The target is an HTH LytTR-type domain-containing protein from Butyrivibrio: MDSRIFSKQHGGGVALLRQSEIVYLQVDDKYINIYTDTNKYYVRSSLNECMRKLEKNFVRISRNVVVNFDNAVCVQDGEVIVNNGDKLSVSRRRWKEVKMAYMVYLNEK

The starting binder is a 115-residue nanobody: QLQLVESGGGLVQAGGSMRLSCAASRNSDFSLMGWHRQAPGKQRELVAKIIDGYPLYADSVKGRFTISRDNTKNTVYLQMNSLKVEDTAVYYCAAKFEGVVDYYWGQGTQVTVSS

The site spans two parts of the target: Tyr35 to Lys40, including the acidic Asp37, and the strands and loop from Val73 to Lys87, including the hydrophobic Val73, Cys74 and Ile81. Numbering runs sequentially along each chain rather than by an antibody scheme, and mutations are always in the binder. All structures and binding effects here are computed, not measured.

## Tyr54Phe+Glu98Asp+Tyr103Arg

Tyr54 touches target Val73 and Cys74 and hydrogen-bonds to Gln76, while Glu98 bonds to the target's Lys87 backbone and Tyr103 to its Asp37. Is Tyr54Phe+Glu98Asp+Tyr103Arg a poorer binder than the start?

No, it is predicted to bind better, and all three mutations carry forward. Phe54 loses the hydrogen bond, Asp98 keeps its own despite nearing the like-charged target Asp86, and Arg103 forms a salt bridge and backbone hydrogen bond with target Asp37. That charge pairing may help, though no mutation is tested alone.

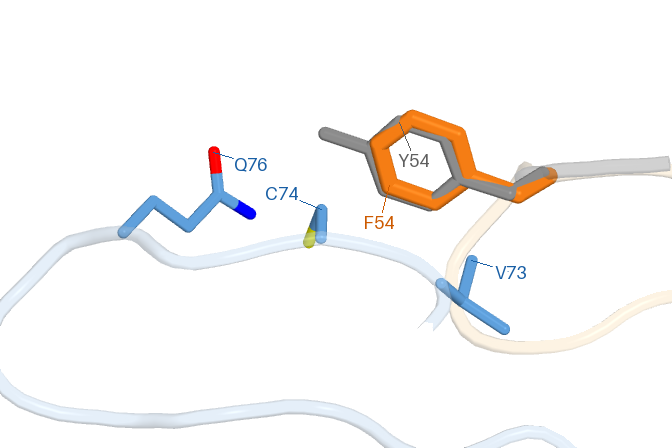
Tyr54Phe (old side chain gray, new orange) beside target Val73, Cys74 and Gln76 (blue). In every panel, a dashed line is a polar contact in that particular model; a bond that most other predictions lack is treated as absent in the text.

## Ser31Arg

Ser31, in CDR1, hydrogen-bonds to the target's Gly85 backbone. Is Ser31Arg harmful or helpful to the complex?

Very harmful, by prediction. Arginine keeps the bond but presses against target Gly85 and Lys87, suggesting crowding and repulsion between positive charges.

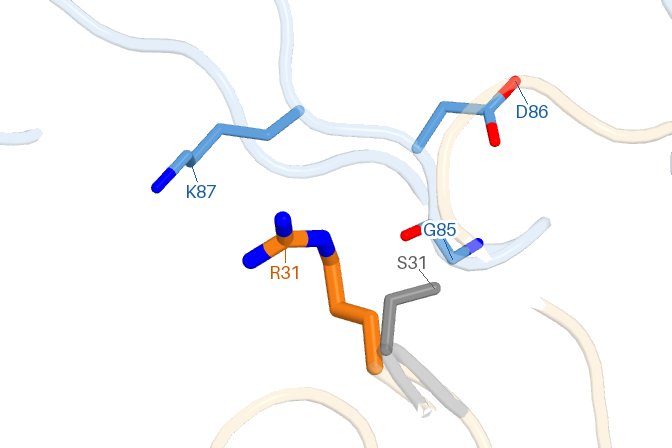
Ser31Arg beside target Gly85, Asp86 and Lys87.

## Phe54His+Gly99Phe+Arg103Tyr

Phe54 rests on target Val73 and Cys74, Gly99's backbone bonds to target Asp86, and Arg103 pairs with target Asp37. Does Phe54His+Gly99Phe+Arg103Tyr improve on the best design so far?

No, modelled binding takes a large step backward. His54 keeps its partners and Phe99 adds contact with target Asp86 through Leu88, but Tyr103 cannot form the salt bridge, one plausible cost.

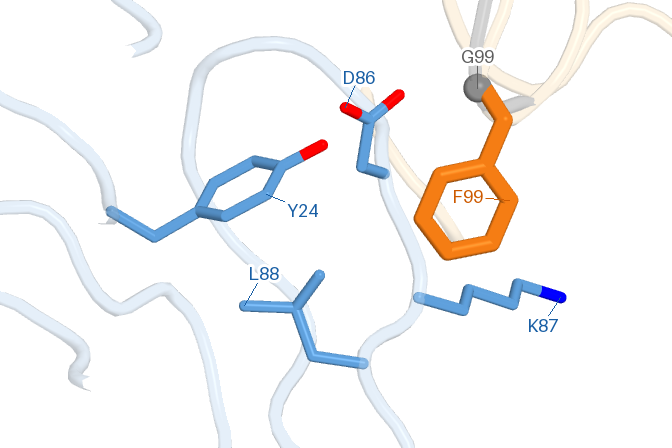
Gly99Phe beside target Tyr24, Asp86, Lys87 and Leu88.

## Leu32His+Lys49His+Val101Asn

Leu32 touches target Asn84 and Gly85, Lys49 pairs with target Asp37, and Val101 meets target Tyr35, Asn39 and Lys40. Is Leu32His+Lys49His+Val101Asn likely to gain or lose affinity?

It is expected to lose a great deal, and no reliable bound arrangement emerges. Removing a charge or making two hydrophobic contacts polar could be responsible.

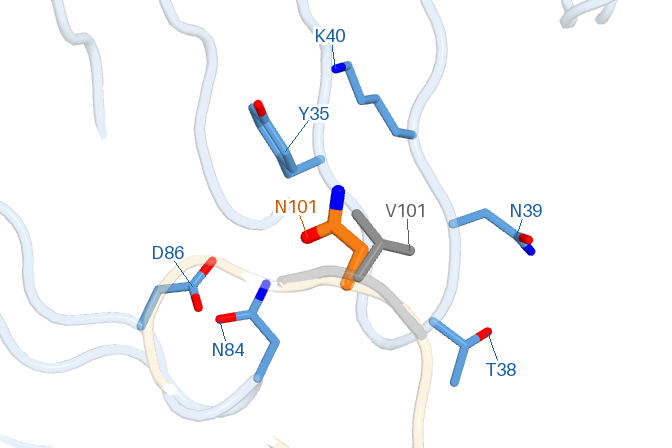
Val101Asn, overlaid on the earlier pose, near target Tyr35, Asn39 and Lys40.

## Lys49Leu

Lys49, in CDR2, forms a salt bridge with target Asp37 and bonds to the target's Asn83 backbone. Is Lys49Leu a poorer binder than the best design so far?

Yes, far poorer in the prediction, with no dependable placement. Leucine can make neither polar interaction, so lysine's charged tip probably anchors the interface.

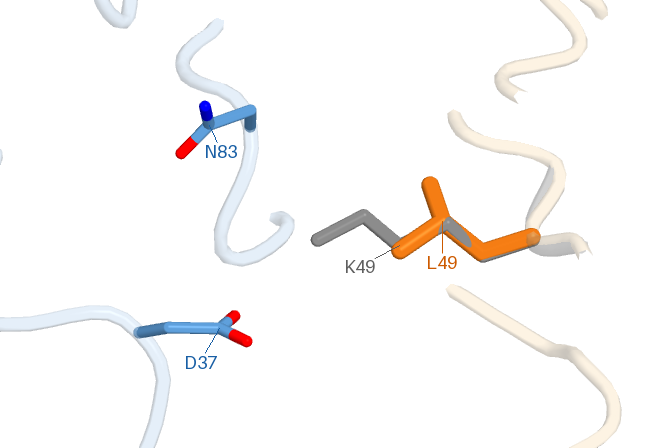
Lys49Leu, overlaid on the earlier pose, near target Asp37 and Asn83.

## Ser28Val+Phe54Tyr+Arg103Tyr

Ser28 has no steady target contact, Phe54 covers target Val73 and Cys74, and Arg103 holds target Asp37. Does Ser28Val+Phe54Tyr+Arg103Tyr harm or help the complex?

It is predicted to harm it greatly, leaving the pose uncertain. Undoing two retained mutations may explain this, although Val28 could contribute.

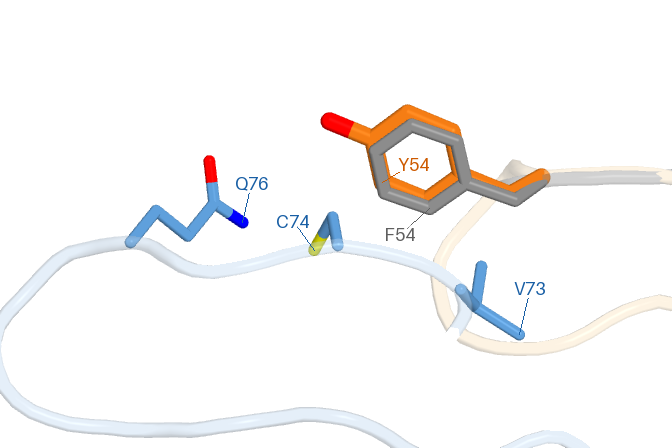
Phe54Tyr, overlaid on the earlier pose, near target Val73, Cys74 and Gln76.

## Asp52Tyr

Asp52, in CDR2, lies against target Ile81. Is Asp52Tyr an improvement over the best design so far?

Yes, predicted binding improves, and the mutation carries forward. Tyr52 reaches target Ile81 and Lys87, and binder Phe54 now also touches Ile81, though binder Leu32 leaves target Asn84. An aromatic ring probably suits this hydrophobic surface better than a short, charged side chain.

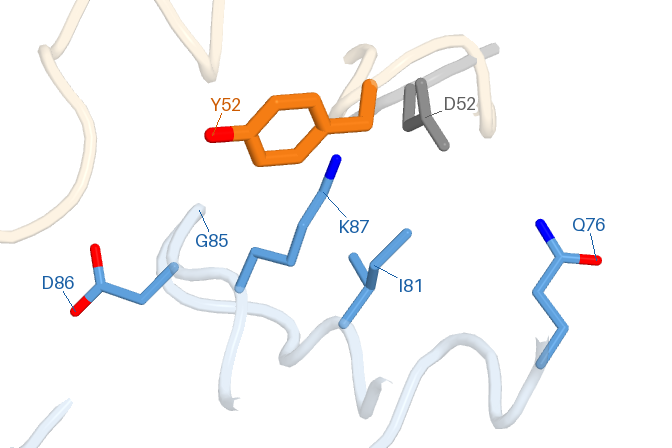
Asp52Tyr beside target Ile81 and Lys87.

## Leu56Val

Leu56, in CDR2, rests on target Asn83. Is Leu56Val likely to gain or lose affinity?

Likely neither: computed affinity holds, and leucine stays. Valine only grazes target Val73, while binder Ile51 gains contact with target Ile81, so the original contact seems dispensable.

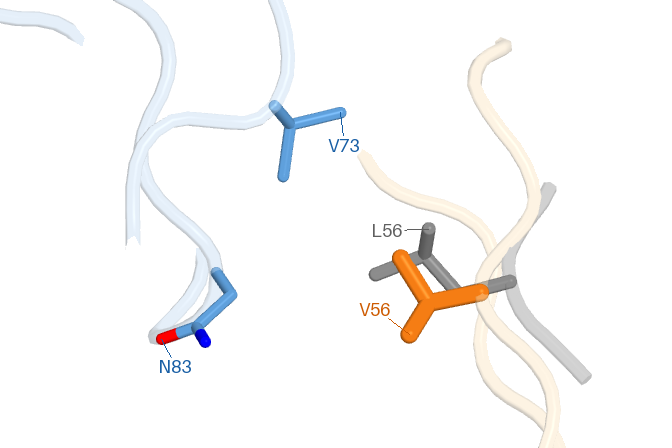
Leu56Val beside target Val73 and Asn83.

## Ile51Gln

Ile51, in CDR2, sits against target Asn83 and Gly85. Does Ile51Gln make a poorer binder?

Yes, it is predicted to be much poorer, and it cannot be placed confidently. This target loop may need a compact hydrophobic partner rather than a flexible amide.

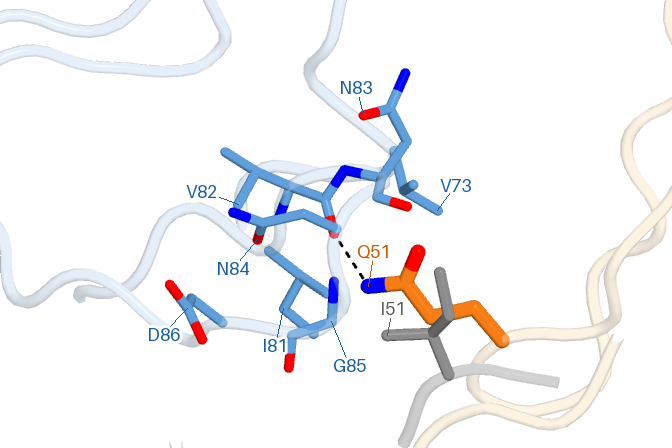
Ile51Gln beside target Ile81, Asn83 and Gly85.

## Tyr52Gln

Tyr52 spans target Ile81 and Lys87. Is Tyr52Gln harmful or helpful?

Harmful to modelled binding. Gln52 keeps only target Ile81, which binder Phe54 no longer touches, supporting the idea that the ring's breadth matters.

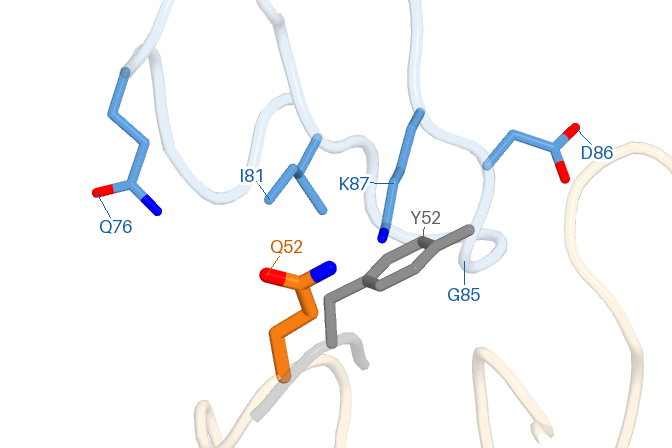
Tyr52Gln beside target Ile81 and Lys87.

## Phe54Tyr+Asp98Lys+Gly99Asp

Phe54 covers the target's hydrophobic patch, while Asp98 and Gly99 hydrogen-bond to target Lys87 and Asp86, respectively. Is Phe54Tyr+Asp98Lys+Gly99Asp an improvement?

No, it is a large predicted setback. Tyr54 regains the bond to target Gln76, but Lys98 loses its hydrogen bond and Asp99 puts negative charge beside target Asp86. Either cost might outweigh the gain.

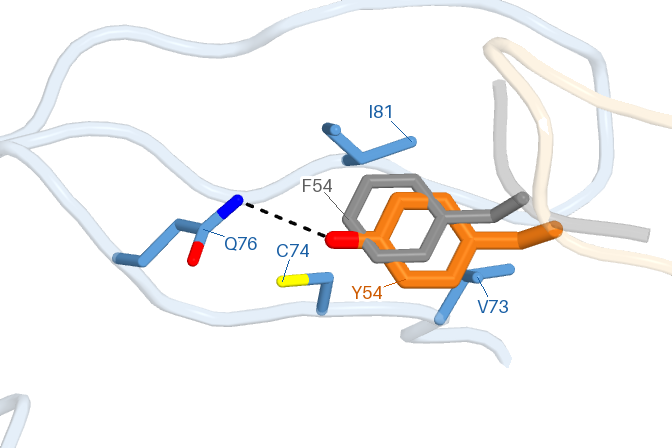
Phe54Tyr beside target Val73, Cys74, Gln76 and Ile81.

## Ser31Asn+Tyr52Arg+Asp98Ser

Ser31 and Asp98 bond to the target backbone, and Tyr52 lies across target Ile81 and Lys87. Should Ser31Asn+Tyr52Arg+Asp98Ser gain or lose affinity?

It is expected to lose heavily. Both backbone bonds survive, and Arg52 forms a salt bridge with target Glu79, but binder Phe54 leaves target Ile81. Lost aromatic packing may be part of the cause.

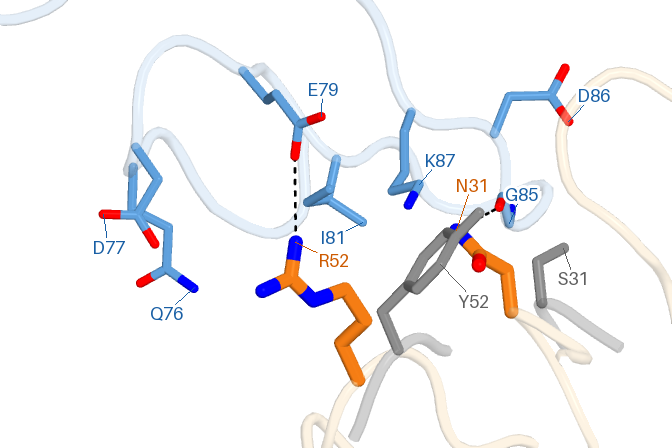
Tyr52Arg and Ser31Asn beside target Glu79, Ile81, Gly85 and Lys87.

## Lys49Tyr+Tyr52Glu+Asp98Asn

Lys49 holds target Asp37 and Asn83, while Tyr52 and Asp98 both meet target Lys87. Is Lys49Tyr+Tyr52Glu+Asp98Asn a poorer binder than the best design so far?

Yes, far poorer as modelled. Glu52 and Asn98 still reach target Lys87, but Tyr49 trades the salt bridge for a hydrogen bond and loses target Asn83, consistent with lysine acting as an anchor.

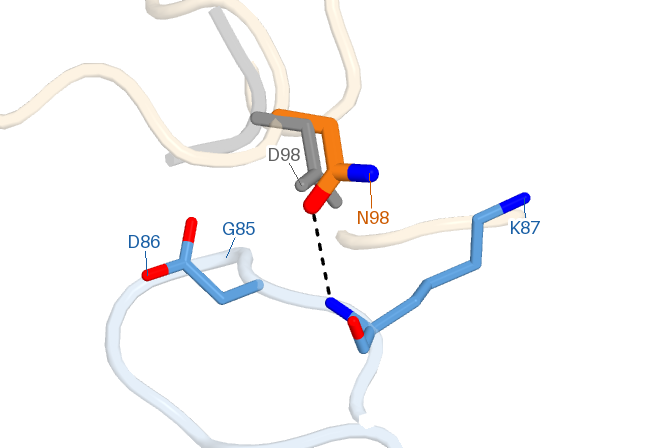
Asp98Asn beside target Gly85, Asp86 and Lys87.

## Phe97Leu+Asp98Gly+Gly99Phe

In CDR3, Phe97 brushes target Asp86, Gly99 bonds to it, and Asp98 bonds to target Lys87. Is Phe97Leu+Asp98Gly+Gly99Phe harmful or helpful?

Harmful, the prediction says. Phe99 adds packing against target Asp86 and Leu88, but Leu97 makes no steady contact and Gly98 loses the hydrogen bond, which may matter more.

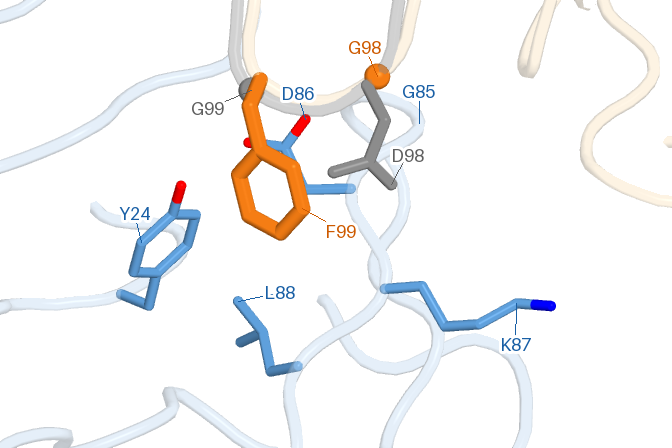
Gly99Phe and Asp98Gly beside target Asp86, Lys87 and Leu88.

## Asp98Pro

Asp98 touches target Asp86 and bonds to the target's Lys87 backbone. Does Asp98Pro improve on the best design so far?

No, predicted binding steps backward. Proline only skims target Gly85 and Asp86. Removing a like-charge pairing apparently does not repay losing the bond or stiffening the loop.

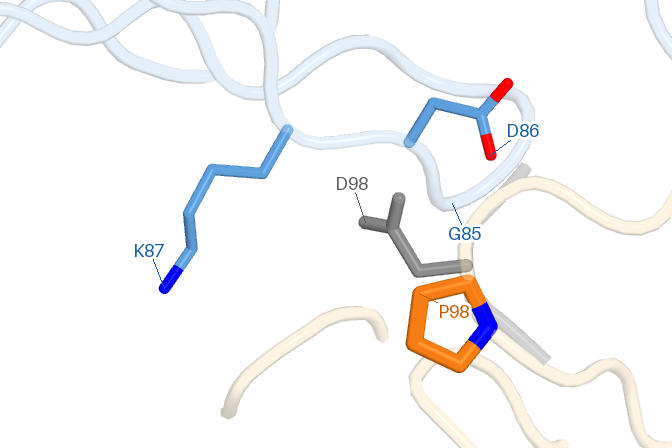
Asp98Pro beside target Gly85, Asp86 and Lys87.

## Leu32His+Phe54Leu+Leu56Phe

Leu32 touches target Gly85, Phe54 the hydrophobic patch, and Leu56 target Asn83. Is Leu32His+Phe54Leu+Leu56Phe likely to gain or lose affinity?

A large loss is predicted. Without a trustworthy pose, the contacts cannot say which mutation is responsible.

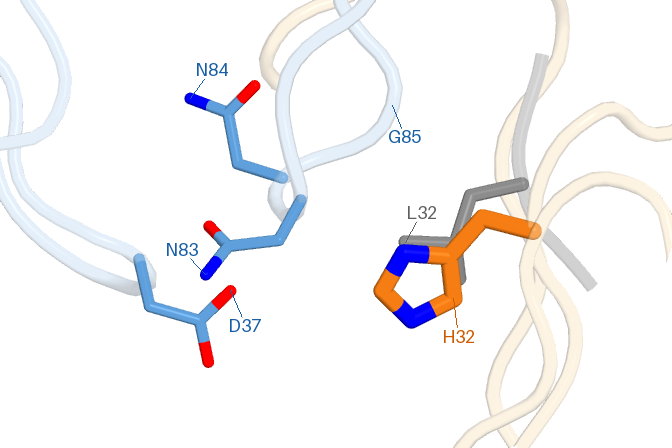
Leu32His beside target Asp37, Asn83, Asn84 and Gly85.

## Ser31Gln+Leu32Ser+Lys49Tyr

Ser31 and Leu32 meet target Gly85, and Lys49 pairs with target Asp37. Does Ser31Gln+Leu32Ser+Lys49Tyr make a poorer binder?

Yes, computed binding is much poorer and the placement unresolved. Losing lysine's charge is a plausible cause, though the CDR1 mutations may add to it.

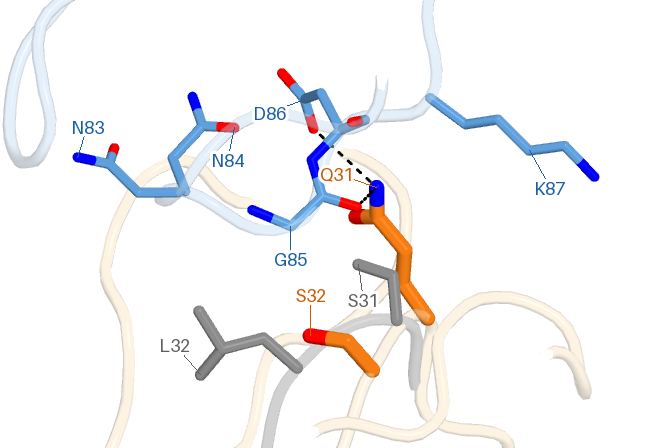
Ser31Gln and Leu32Ser beside target Asn84, Gly85 and Lys87.

## Leu32Tyr+Ile51Ser+Arg103His

Leu32 and Ile51 both contact target Gly85, while Arg103 holds target Asp37. Does Leu32Tyr+Ile51Ser+Arg103His harm or help the complex?

It is predicted to harm it severely, and no convincing pose appears. Altered packing against the target loop and a lost positive charge could both contribute.

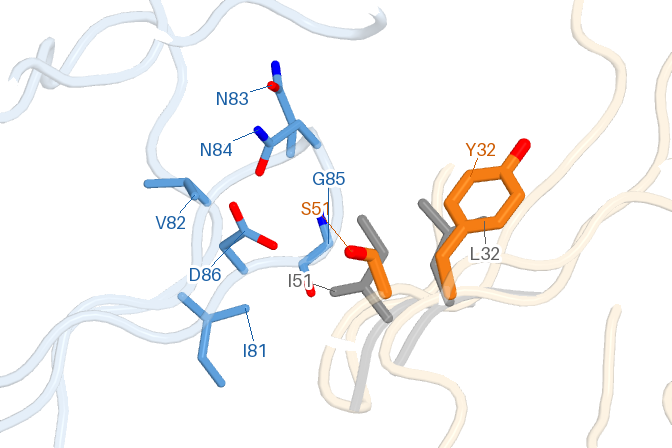
Ile51Ser and Leu32Tyr, overlaid on the earlier pose, near target Asn83, Asn84 and Gly85.

## What does this target want?

The best design overall carries Asp52Tyr+Tyr54Phe+Glu98Asp+Tyr103Arg, has a confidently modelled interface, and is predicted to bind better than the start: QLQLVESGGGLVQAGGSMRLSCAASRNSDFSLMGWHRQAPGKQRELVAKIIYGFPLYADSVKGRFTISRDNTKNTVYLQMNSLKVEDTAVYYCAAKFDGVVDRYWGQGTQVTVSS

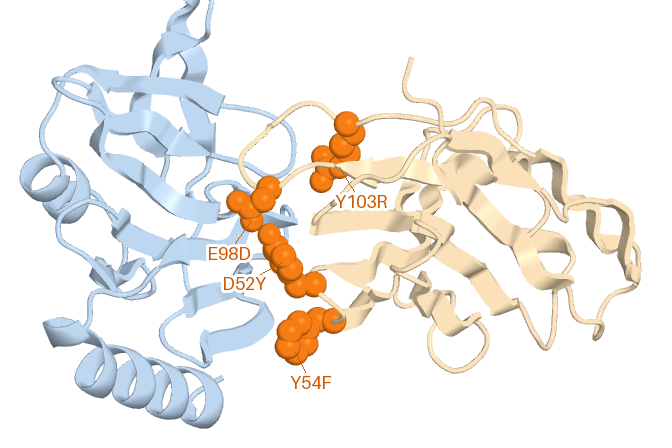
The final complex, with the target pale blue, the binder pale orange and the changed side chains as orange spheres.

The predictions favor positive charge facing target Asp37, from binder Lys49 and probably Arg103, which changes only alongside other positions. They favor hydrophobic Ile51 against the target's Asn83 to Gly85 loop and aromatic Tyr52 across target Ile81 and Lys87. Binder Leu32, Phe54 and Val101 supply further nonpolar packing, though their separate contributions are untested, and position 56 accepts leucine or valine.

Along the target's Gly85 to Lys87 stretch, the predictions favor small Ser31 and the hydrogen bonds of binder Asp98 and Gly99. They argue against arginine at 31, losing the charge at 49, glutamine at 51 or 52, and proline at 98.